Scientist: How does a binder grip a surface where a cluster of acidic side chains lies beside exposed hydrophobic ones? Carboxylates are costly to pull out of water without polar partners, while greasy groups need a close fit. That is the problem this site on thioredoxin poses for a nanobody.

The target is: MVSLTMFEHKDLSVKIQEAGNKLVVIDFYAVWCGPCKQIAPKIEELELQYTNVVFLKVDIDENEEIAADYDISAMPTFVFIKNGNKLDSFTGANITKLQSTVDKYL

The starting nanobody is: QLQLVESGGGLVQAGGSLRLSCTASGRTRSMGWFRQGPGKEREFVALIRVKRGSIYYADSVKGRFTISRDNAKNTLYLQMNSLKSEDTAVYYCAARDANVPPKDRNFYWGKGTRVTVSS

Folding the sequences together gives this model.
Amino acid sequence: MVSLTMFEHKDLSVKIQEAGNKLVVIDFYAVWCGPCKQIAPKIEELELQYTNVVFLKVDIDENEEIAADYDISAMPTFVFIKNGNKLDSFTGANITKLQSTVDKYL
Amino acid sequence: QLQLVESGGGLVQAGGSLRLSCTASGRTRSMGWFRQGPGKEREFVALIRVKRGSIYYADSVKGRFTISRDNAKNTLYLQMNSLKSEDTAVYYCAARDANVPPKDRNFYWGKGTRVTVSS
């Protein structure tokens, strides 16, 4: 899992471009978000199962502009991207829905 | 140091409304509300970013609470409607100092204002 810890949008764009045709899952989170902390270990387990999916984490405090550009209003929010295009998003710490959504867009 | 002064707490019946206020002594990057109920850890309620105006809510309060900010008065508000007994808590105003980098995720905290929701 790759975390963004920087000031500029270009690192996210670069990571999405580097993913090629792989599905990209972005986890928008905050360190003060209880549900985010609860789901994090389950996401790590999921990442091990799906070696052909790129999982990215975006801290909304460190990346205020990215979070605003994606219209994030609750945490966690998961955004699904393939070939640079947003396919889907949903909010909430639901690992079952996360896995089924990954399966949908592989 | 950034100082935060809350007001507006009190006793209210379930289904009722209450408005909390918090005035900051200096410029902020973001302001928000956390709460700590009896026997619980402090939890996030709502936050507003100053620059882009982005607003975040905890799922438990979405649709019932509204956060807003008066820029001229440097004052944060939390309008709490349809209050439930589980909303009983000490509510803390929190803010990020505008003069610190985004990676500094430390909040400054007020002393808190007690909200009690009776059934």

Colleague: Every structure and binding outcome we discuss is computed, not measured. Numbering runs sequentially along each chain, without an antibody scheme. Each candidate is built on and compared with the incumbent, the best design so far.

Scientist: What does Y56L do, at the edge of the nanobody's CDR2 loop?

Colleague: It is predicted to be strongly deleterious. Y56 rests against target I60, I72, S73 and M75, a largely hydrophobic patch. With leucine, the nanobody cannot be placed reliably, which suggests that hydrophobicity alone does not replace tyrosine's broad ring and hydroxyl. The starting design stays.

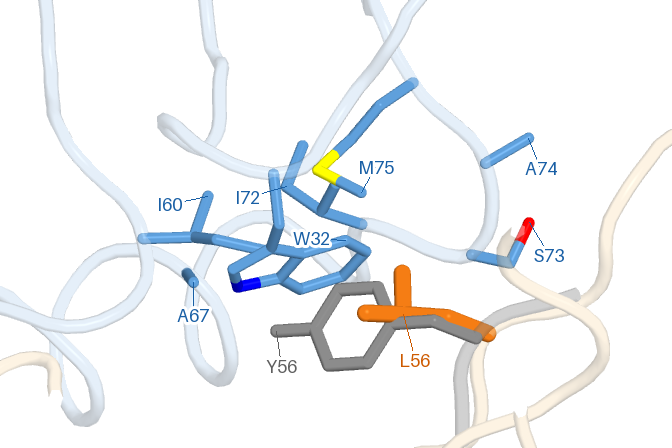
Y56L beside target I60, I72, S73 and M75, with the old side chain gray, the new one orange and target residues blue. Dashes in these pictures mark polar contacts in a single prediction; only those that persist from model to model count as bonds in the text.

Scientist: And P102S, in CDR3?

Colleague: Predicted binding is much weaker. P102 only grazes target D61 and E62, yet the serine candidate has no dependable binding geometry. Such slight contacts don't explain the loss. Proline restricts the backbone, so it may help hold the loop's shape.

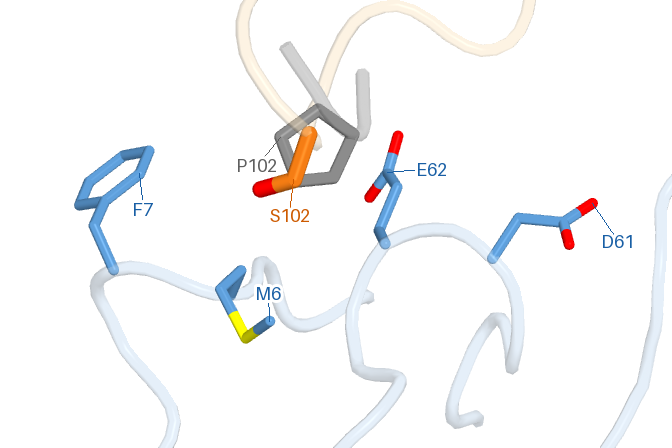
P102S near target D61 and E62.

Scientist: Suppose R52N, in CDR2, comes together with Y56F.

Colleague: That candidate is expected to be a far weaker binder. R52 lies against target E65 and A68 and forms salt bridges with E65 and D69, whereas asparagine just brushes E64 and A68. F56 keeps tyrosine's partners and binder R96 gains contact with target D61, but the backbone hydrogen bond between binder Y57 and target S73 disappears. Either mutation, or both, could be responsible.

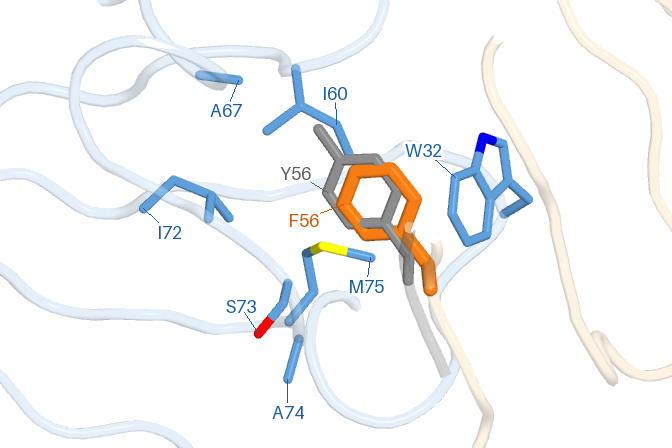
Y56F with target I60, I72, S73 and M75.

Scientist: What about S54N in CDR2 with R105K in CDR3?

Colleague: The pair is predicted to be beneficial, and both enter the incumbent. S54 hardly reaches target A68, while the larger asparagine settles against it. K105 preserves arginine's contacts with target V31 and E62 and its salt bridges to D59 and E62. Binder R96 also sits more closely against target D61. Improved packing is a plausible reason, but neither mutation can take the credit alone.

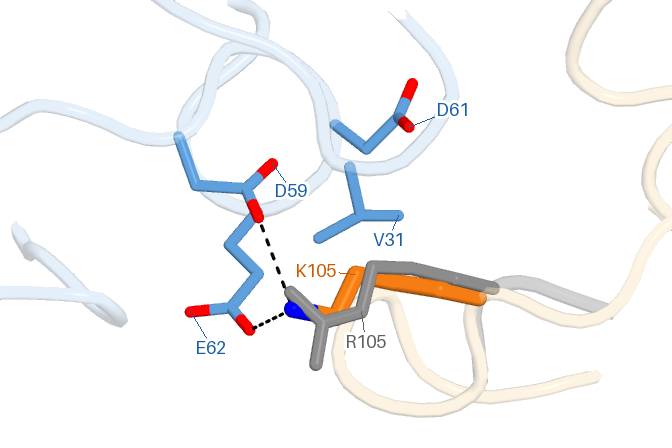
R105K among target V31, D59, D61 and E62.

Scientist: How does Y56N with P102N fare?

Colleague: Predicted binding is far weaker, so both are dropped. No trustworthy complex emerges. The candidate gives up the ring covering the target's I60, I72 and M75 patch, along with the proline near D61 and E62. A small amide seems a poor cover for that patch, though the two effects cannot be separated here.

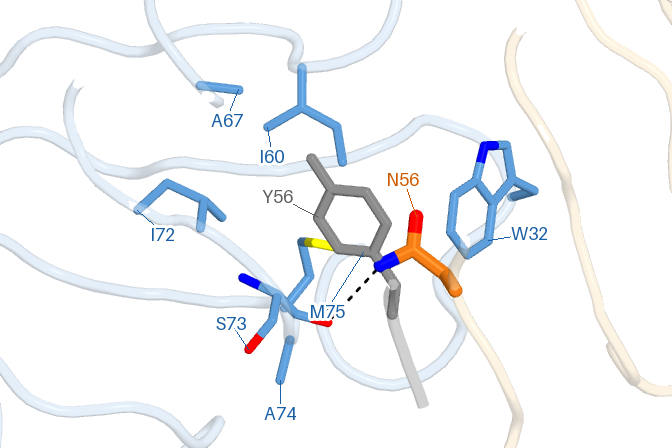
Y56N facing target I60, I72, S73 and M75.

Scientist: And R49G with N54D, both in CDR2?

Colleague: Together they are predicted to be highly deleterious, leaving the binding mode uncertain. R49 hydrogen-bonds to the backbone of target I60 and lies along D61 and E64, forming salt bridges with both. Glycine has no side chain to do that. Aspartate, replacing the asparagine against target A68, brings negative charge toward an acidic surface. Both may contribute.

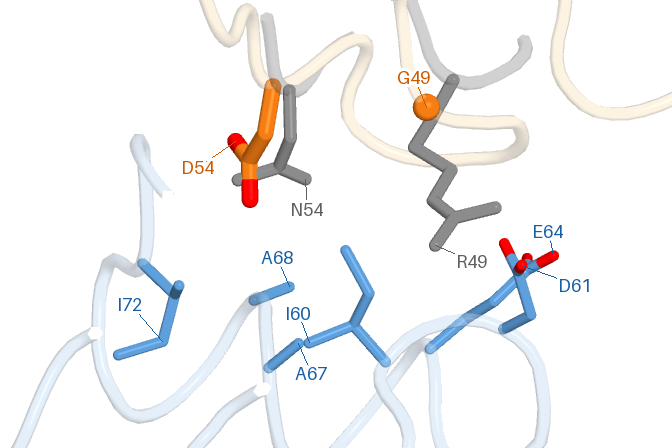
R49G and N54D laid onto the earlier design's pose, with target I60, D61, E64 and A68.

Scientist: What happens with R52S?

Colleague: It is expected to be a much weaker binder. Arginine's contacts with target E65, A68 and D69 vanish, and serine finds no lasting partner. Binder R29 also loses target E64, and binder K51 its salt bridge to E65. Serine may be too small to support the loop against this target helix, although size and charge change together.

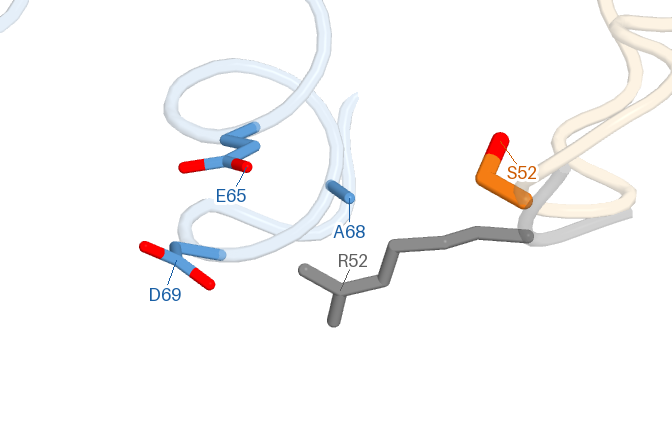
R52S opposite target E65, A68 and D69.

Scientist: What about R49G by itself?

Colleague: Predicted binding is again far weaker. The network with target I60, D61 and E64 shrinks to a faint touch on E64, and the nanobody shifts. Binder V50, K51 and R52 gain backbone hydrogen bonds to target E64, but binder R29 loses that residue, and K51 and R52 lose their salt bridges to target E65. R49 appears to anchor the whole arrangement.

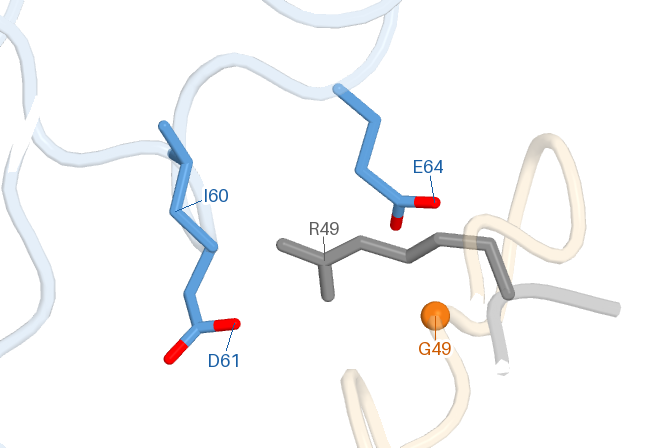
R49G beside target I60, D61 and E64.

Scientist: In CDR1, what does R29K do?

Colleague: It is predicted to be deleterious. R29 leans on target E64, which lysine scarcely reaches. Meanwhile, binder R96 trades its packing against target D61 for a salt bridge with E64. Since charge is conserved, arginine's reach or its flat guanidinium group probably matters.

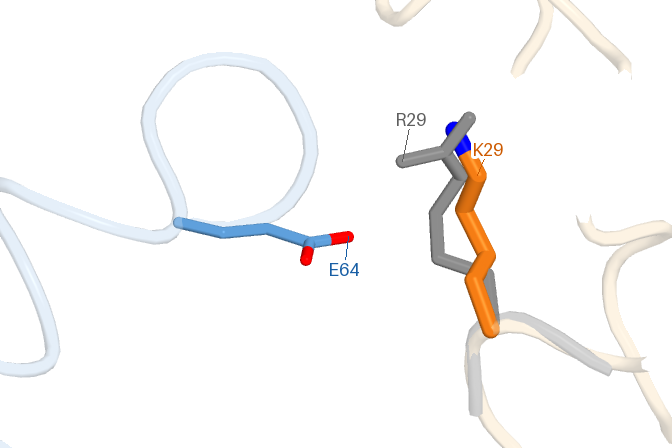
R29K near target E64.

Scientist: And R29N?

Colleague: Predicted binding is much weaker. Asparagine keeps no stable contact with target E64 or anything else on the target. Binder K51 loses its salt bridge to target E65, and binder R52 lets go of target A68 and D69. A short, neutral residue here seems to loosen the neighbouring loop's hold on the helix too.

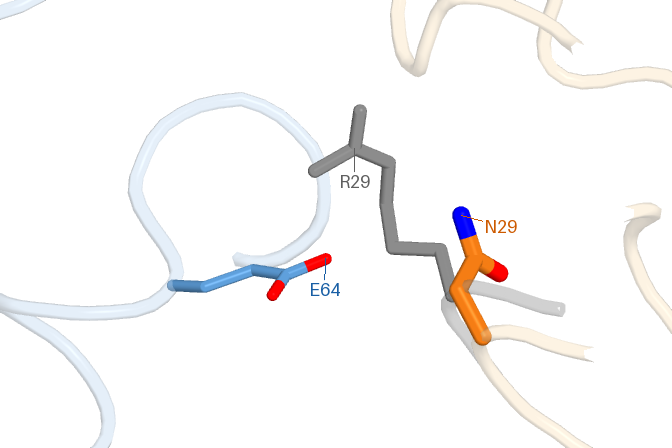
R29N with target E64.

Scientist: How does Y56W compare with the incumbent?

Colleague: It is expected to be a far weaker binder. Where tyrosine fits against target I60, I72, S73 and M75, tryptophan yields no credible docked arrangement. Its larger ring system may not fit. Taken with leucine, this points to a patch that is selective about shape.

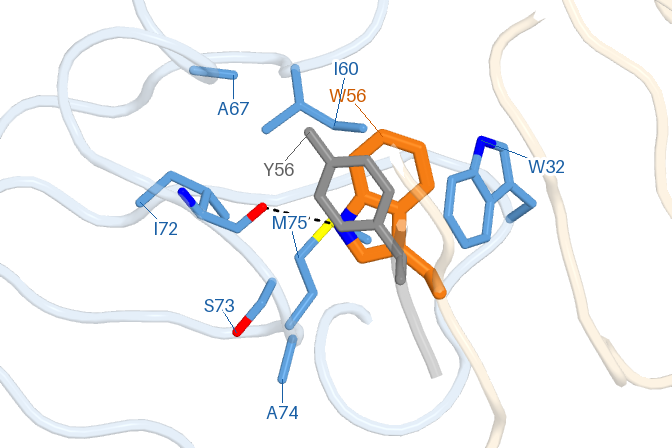
Y56W beside target I60, I72, S73 and M75.

Scientist: What does R29D give?

Colleague: It is predicted to be severely deleterious, with no well-defined complex. The arginine touching target E64 becomes a carboxylate, which would probably repel it. Lysine, asparagine and aspartate all lack arginine's reach and guanidinium, and the two without positive charge fare worse.

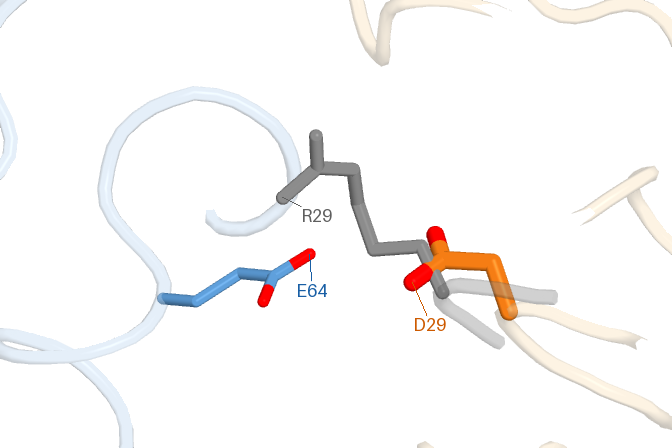
R29D opposite target E64.

Scientist: What about R96Q, near the beginning of CDR3?

Colleague: Predicted binding is stronger, and Q96 joins the incumbent. R96 presses against target D61 and forms a salt bridge with it, while glutamine only skims W32 and D61. Binder R29 gains a salt bridge to target E64, although binder K51 loses its bridge to target E65 and binder R52 loses target A68 and D69. The contacts don't readily explain the gain. Perhaps removing a positive charge eases crowding among the binder's basic residues.

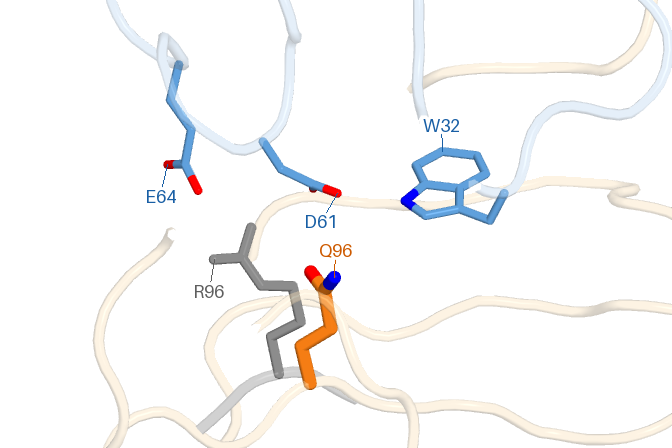
R96Q near target W32, D61 and E64.

Scientist: And Q96R together with K105R?

Colleague: Restoring both arginines is predicted to be strongly deleterious, so Q96 and K105 stay. R96 replaces glutamine's light touch with salt bridges to target D61 and E64 and a hydrogen bond to D61's backbone. R105 keeps the bridges to target D59 and E62 but loses V31. Binder K51 and R52 regain their salt bridges, yet binder R29 loses its bridge to target E64, and binder L47 its contact with target W32. Extra ion pairs need not improve a prediction, possibly because they displace other interactions.

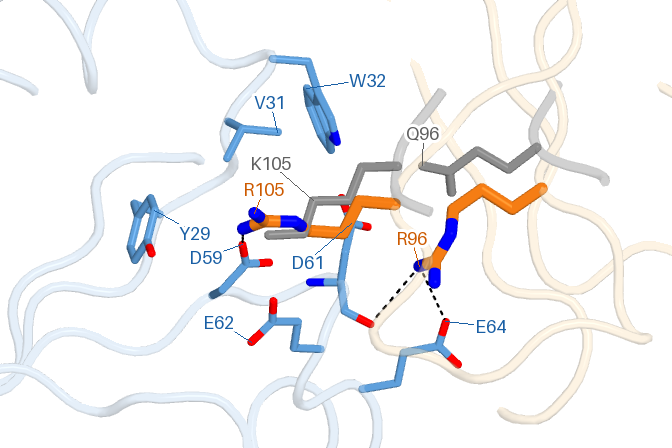
Q96R and K105R among target V31, W32, D59, D61, E62 and E64.

Scientist: What does F107P do, toward the other end of CDR3?

Colleague: That candidate is expected to be a much weaker binder, and its position on the target is unresolved. F107 lies against target W32, as do binder F34, F44 and L47. Proline removes an aromatic ring from that cluster and may also distort the backbone.

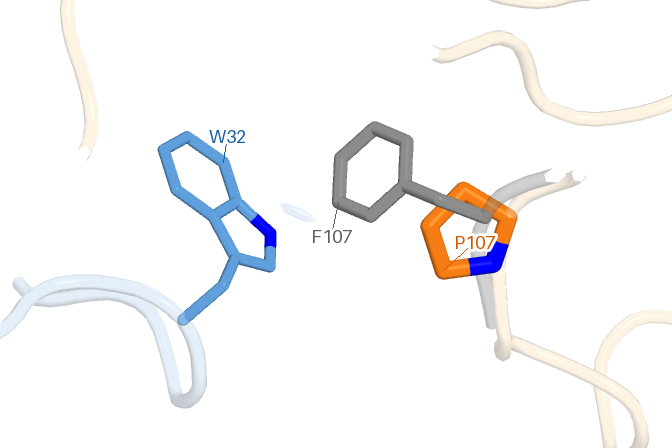
F107P laid onto the earlier design's pose, with target W32.

Scientist: How does R29K fare with Q96 present?

Colleague: Predicted binding is weaker here as well. Arginine's salt bridge with target E64 gives way to a marginal contact. Lysine falls short in both backgrounds, supporting the idea that geometry matters alongside charge.

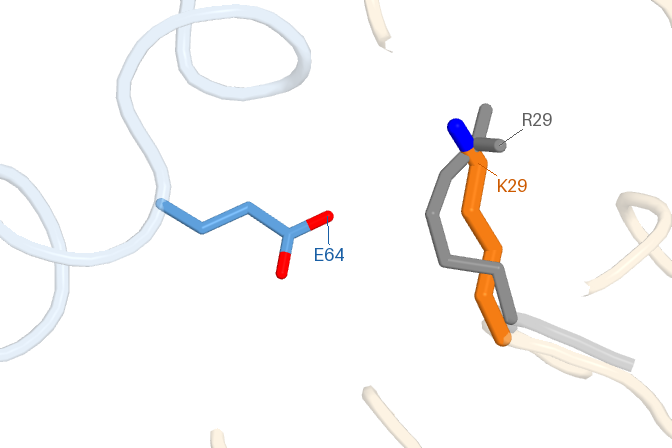
R29K beside target E64.

Scientist: And P102N alone?

Colleague: It is predicted to be highly deleterious. Where proline grazes target D61 and E62, asparagine hydrogen-bonds to D61's backbone. Binder R52 and N54 pick up contacts with target E64, and binder Y56 with target A67. However, binder R29 loses its salt bridge to target E64, R49 its hydrogen bond to target I60, and N54 its contact with target A68. As with serine, the proline's value seems to lie in shaping the loop.

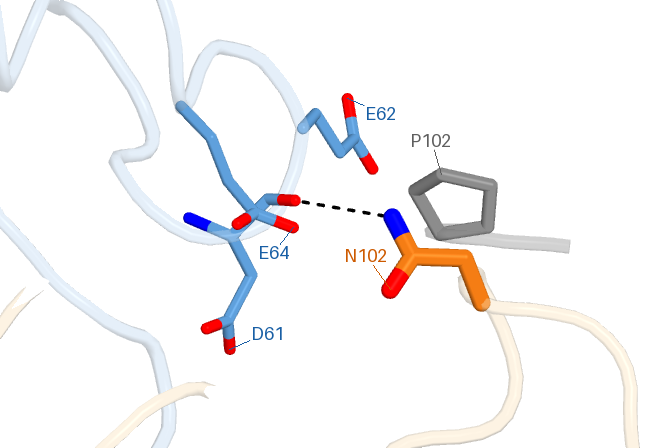
P102N with target D61, E62 and E64.

Scientist: What happens with R52L?

Colleague: It is expected to be a stronger binder and becomes the incumbent. By this stage R52 merely rests against target E65, while leucine contacts both E64 and E65. Glutamates have methylene groups that a nonpolar side chain can cover. Given the serine and asparagine candidates, bulk may matter more than charge here, although those have R96 in place of Q96.

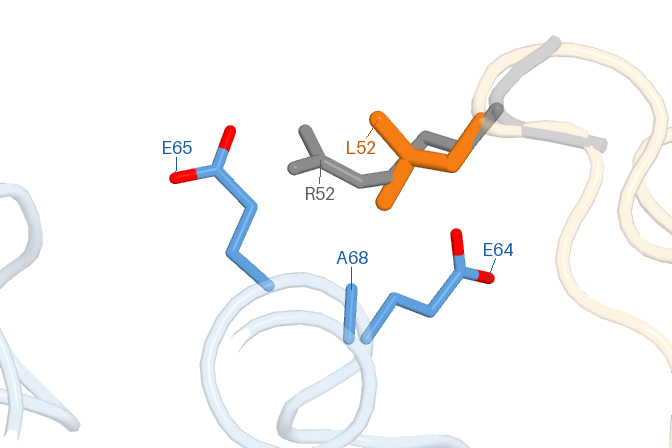
R52L beside target E64, E65 and A68.

Scientist: Which design comes out best overall?

Colleague: The one carrying R52L, S54N, R96Q and R105K. Its predicted binding is far stronger than the starting design's, and its interface is modelled with confidence.

Its sequence is: QLQLVESGGGLVQAGGSLRLSCTASGRTRSMGWFRQGPGKEREFVALIRVKLGNIYYADSVKGRFTISRDNAKNTLYLQMNSLKSEDTAVYYCAAQDANVPPKDKNFYWGKGTRVTVSS

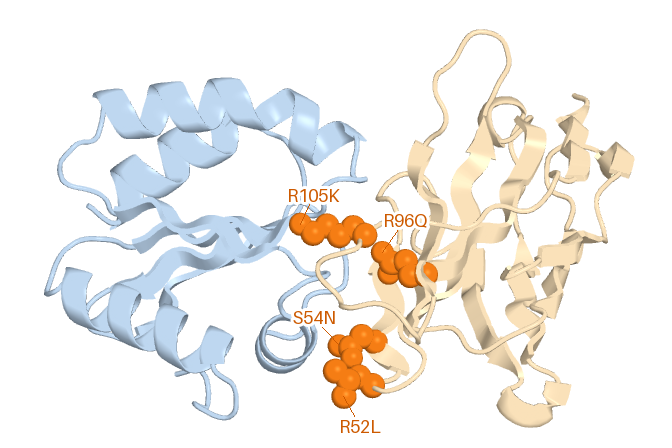
The final complex, with the target pale blue, the binder pale orange and side chains that differ from the start as orange spheres.

Scientist: So what does this target want from a binder?

Colleague: The predictions favor precisely placed positive charges: binder R49 engaging target D61, E64 and the I60 backbone, R29 reaching target E64, and K105 pairing with target D59 and E62. They also favor well-fitted hydrophobic cover, with binder F34, F44, L47 and F107 around target W32, and Y56 on target I60, I72 and M75, beside binder Y57's backbone hydrogen bond to target S73.

Elsewhere on the binder, they favor leucine at 52 against the helix, neutral glutamine at 96 and proline at 102. N54, against target A68, is supported only jointly with K105. They argue against shortening R29 or R49, adding an acid at 29, putting a small polar residue at 52, replacing Y56, P102 or F107, and adding positive charge simply because the target is acidic.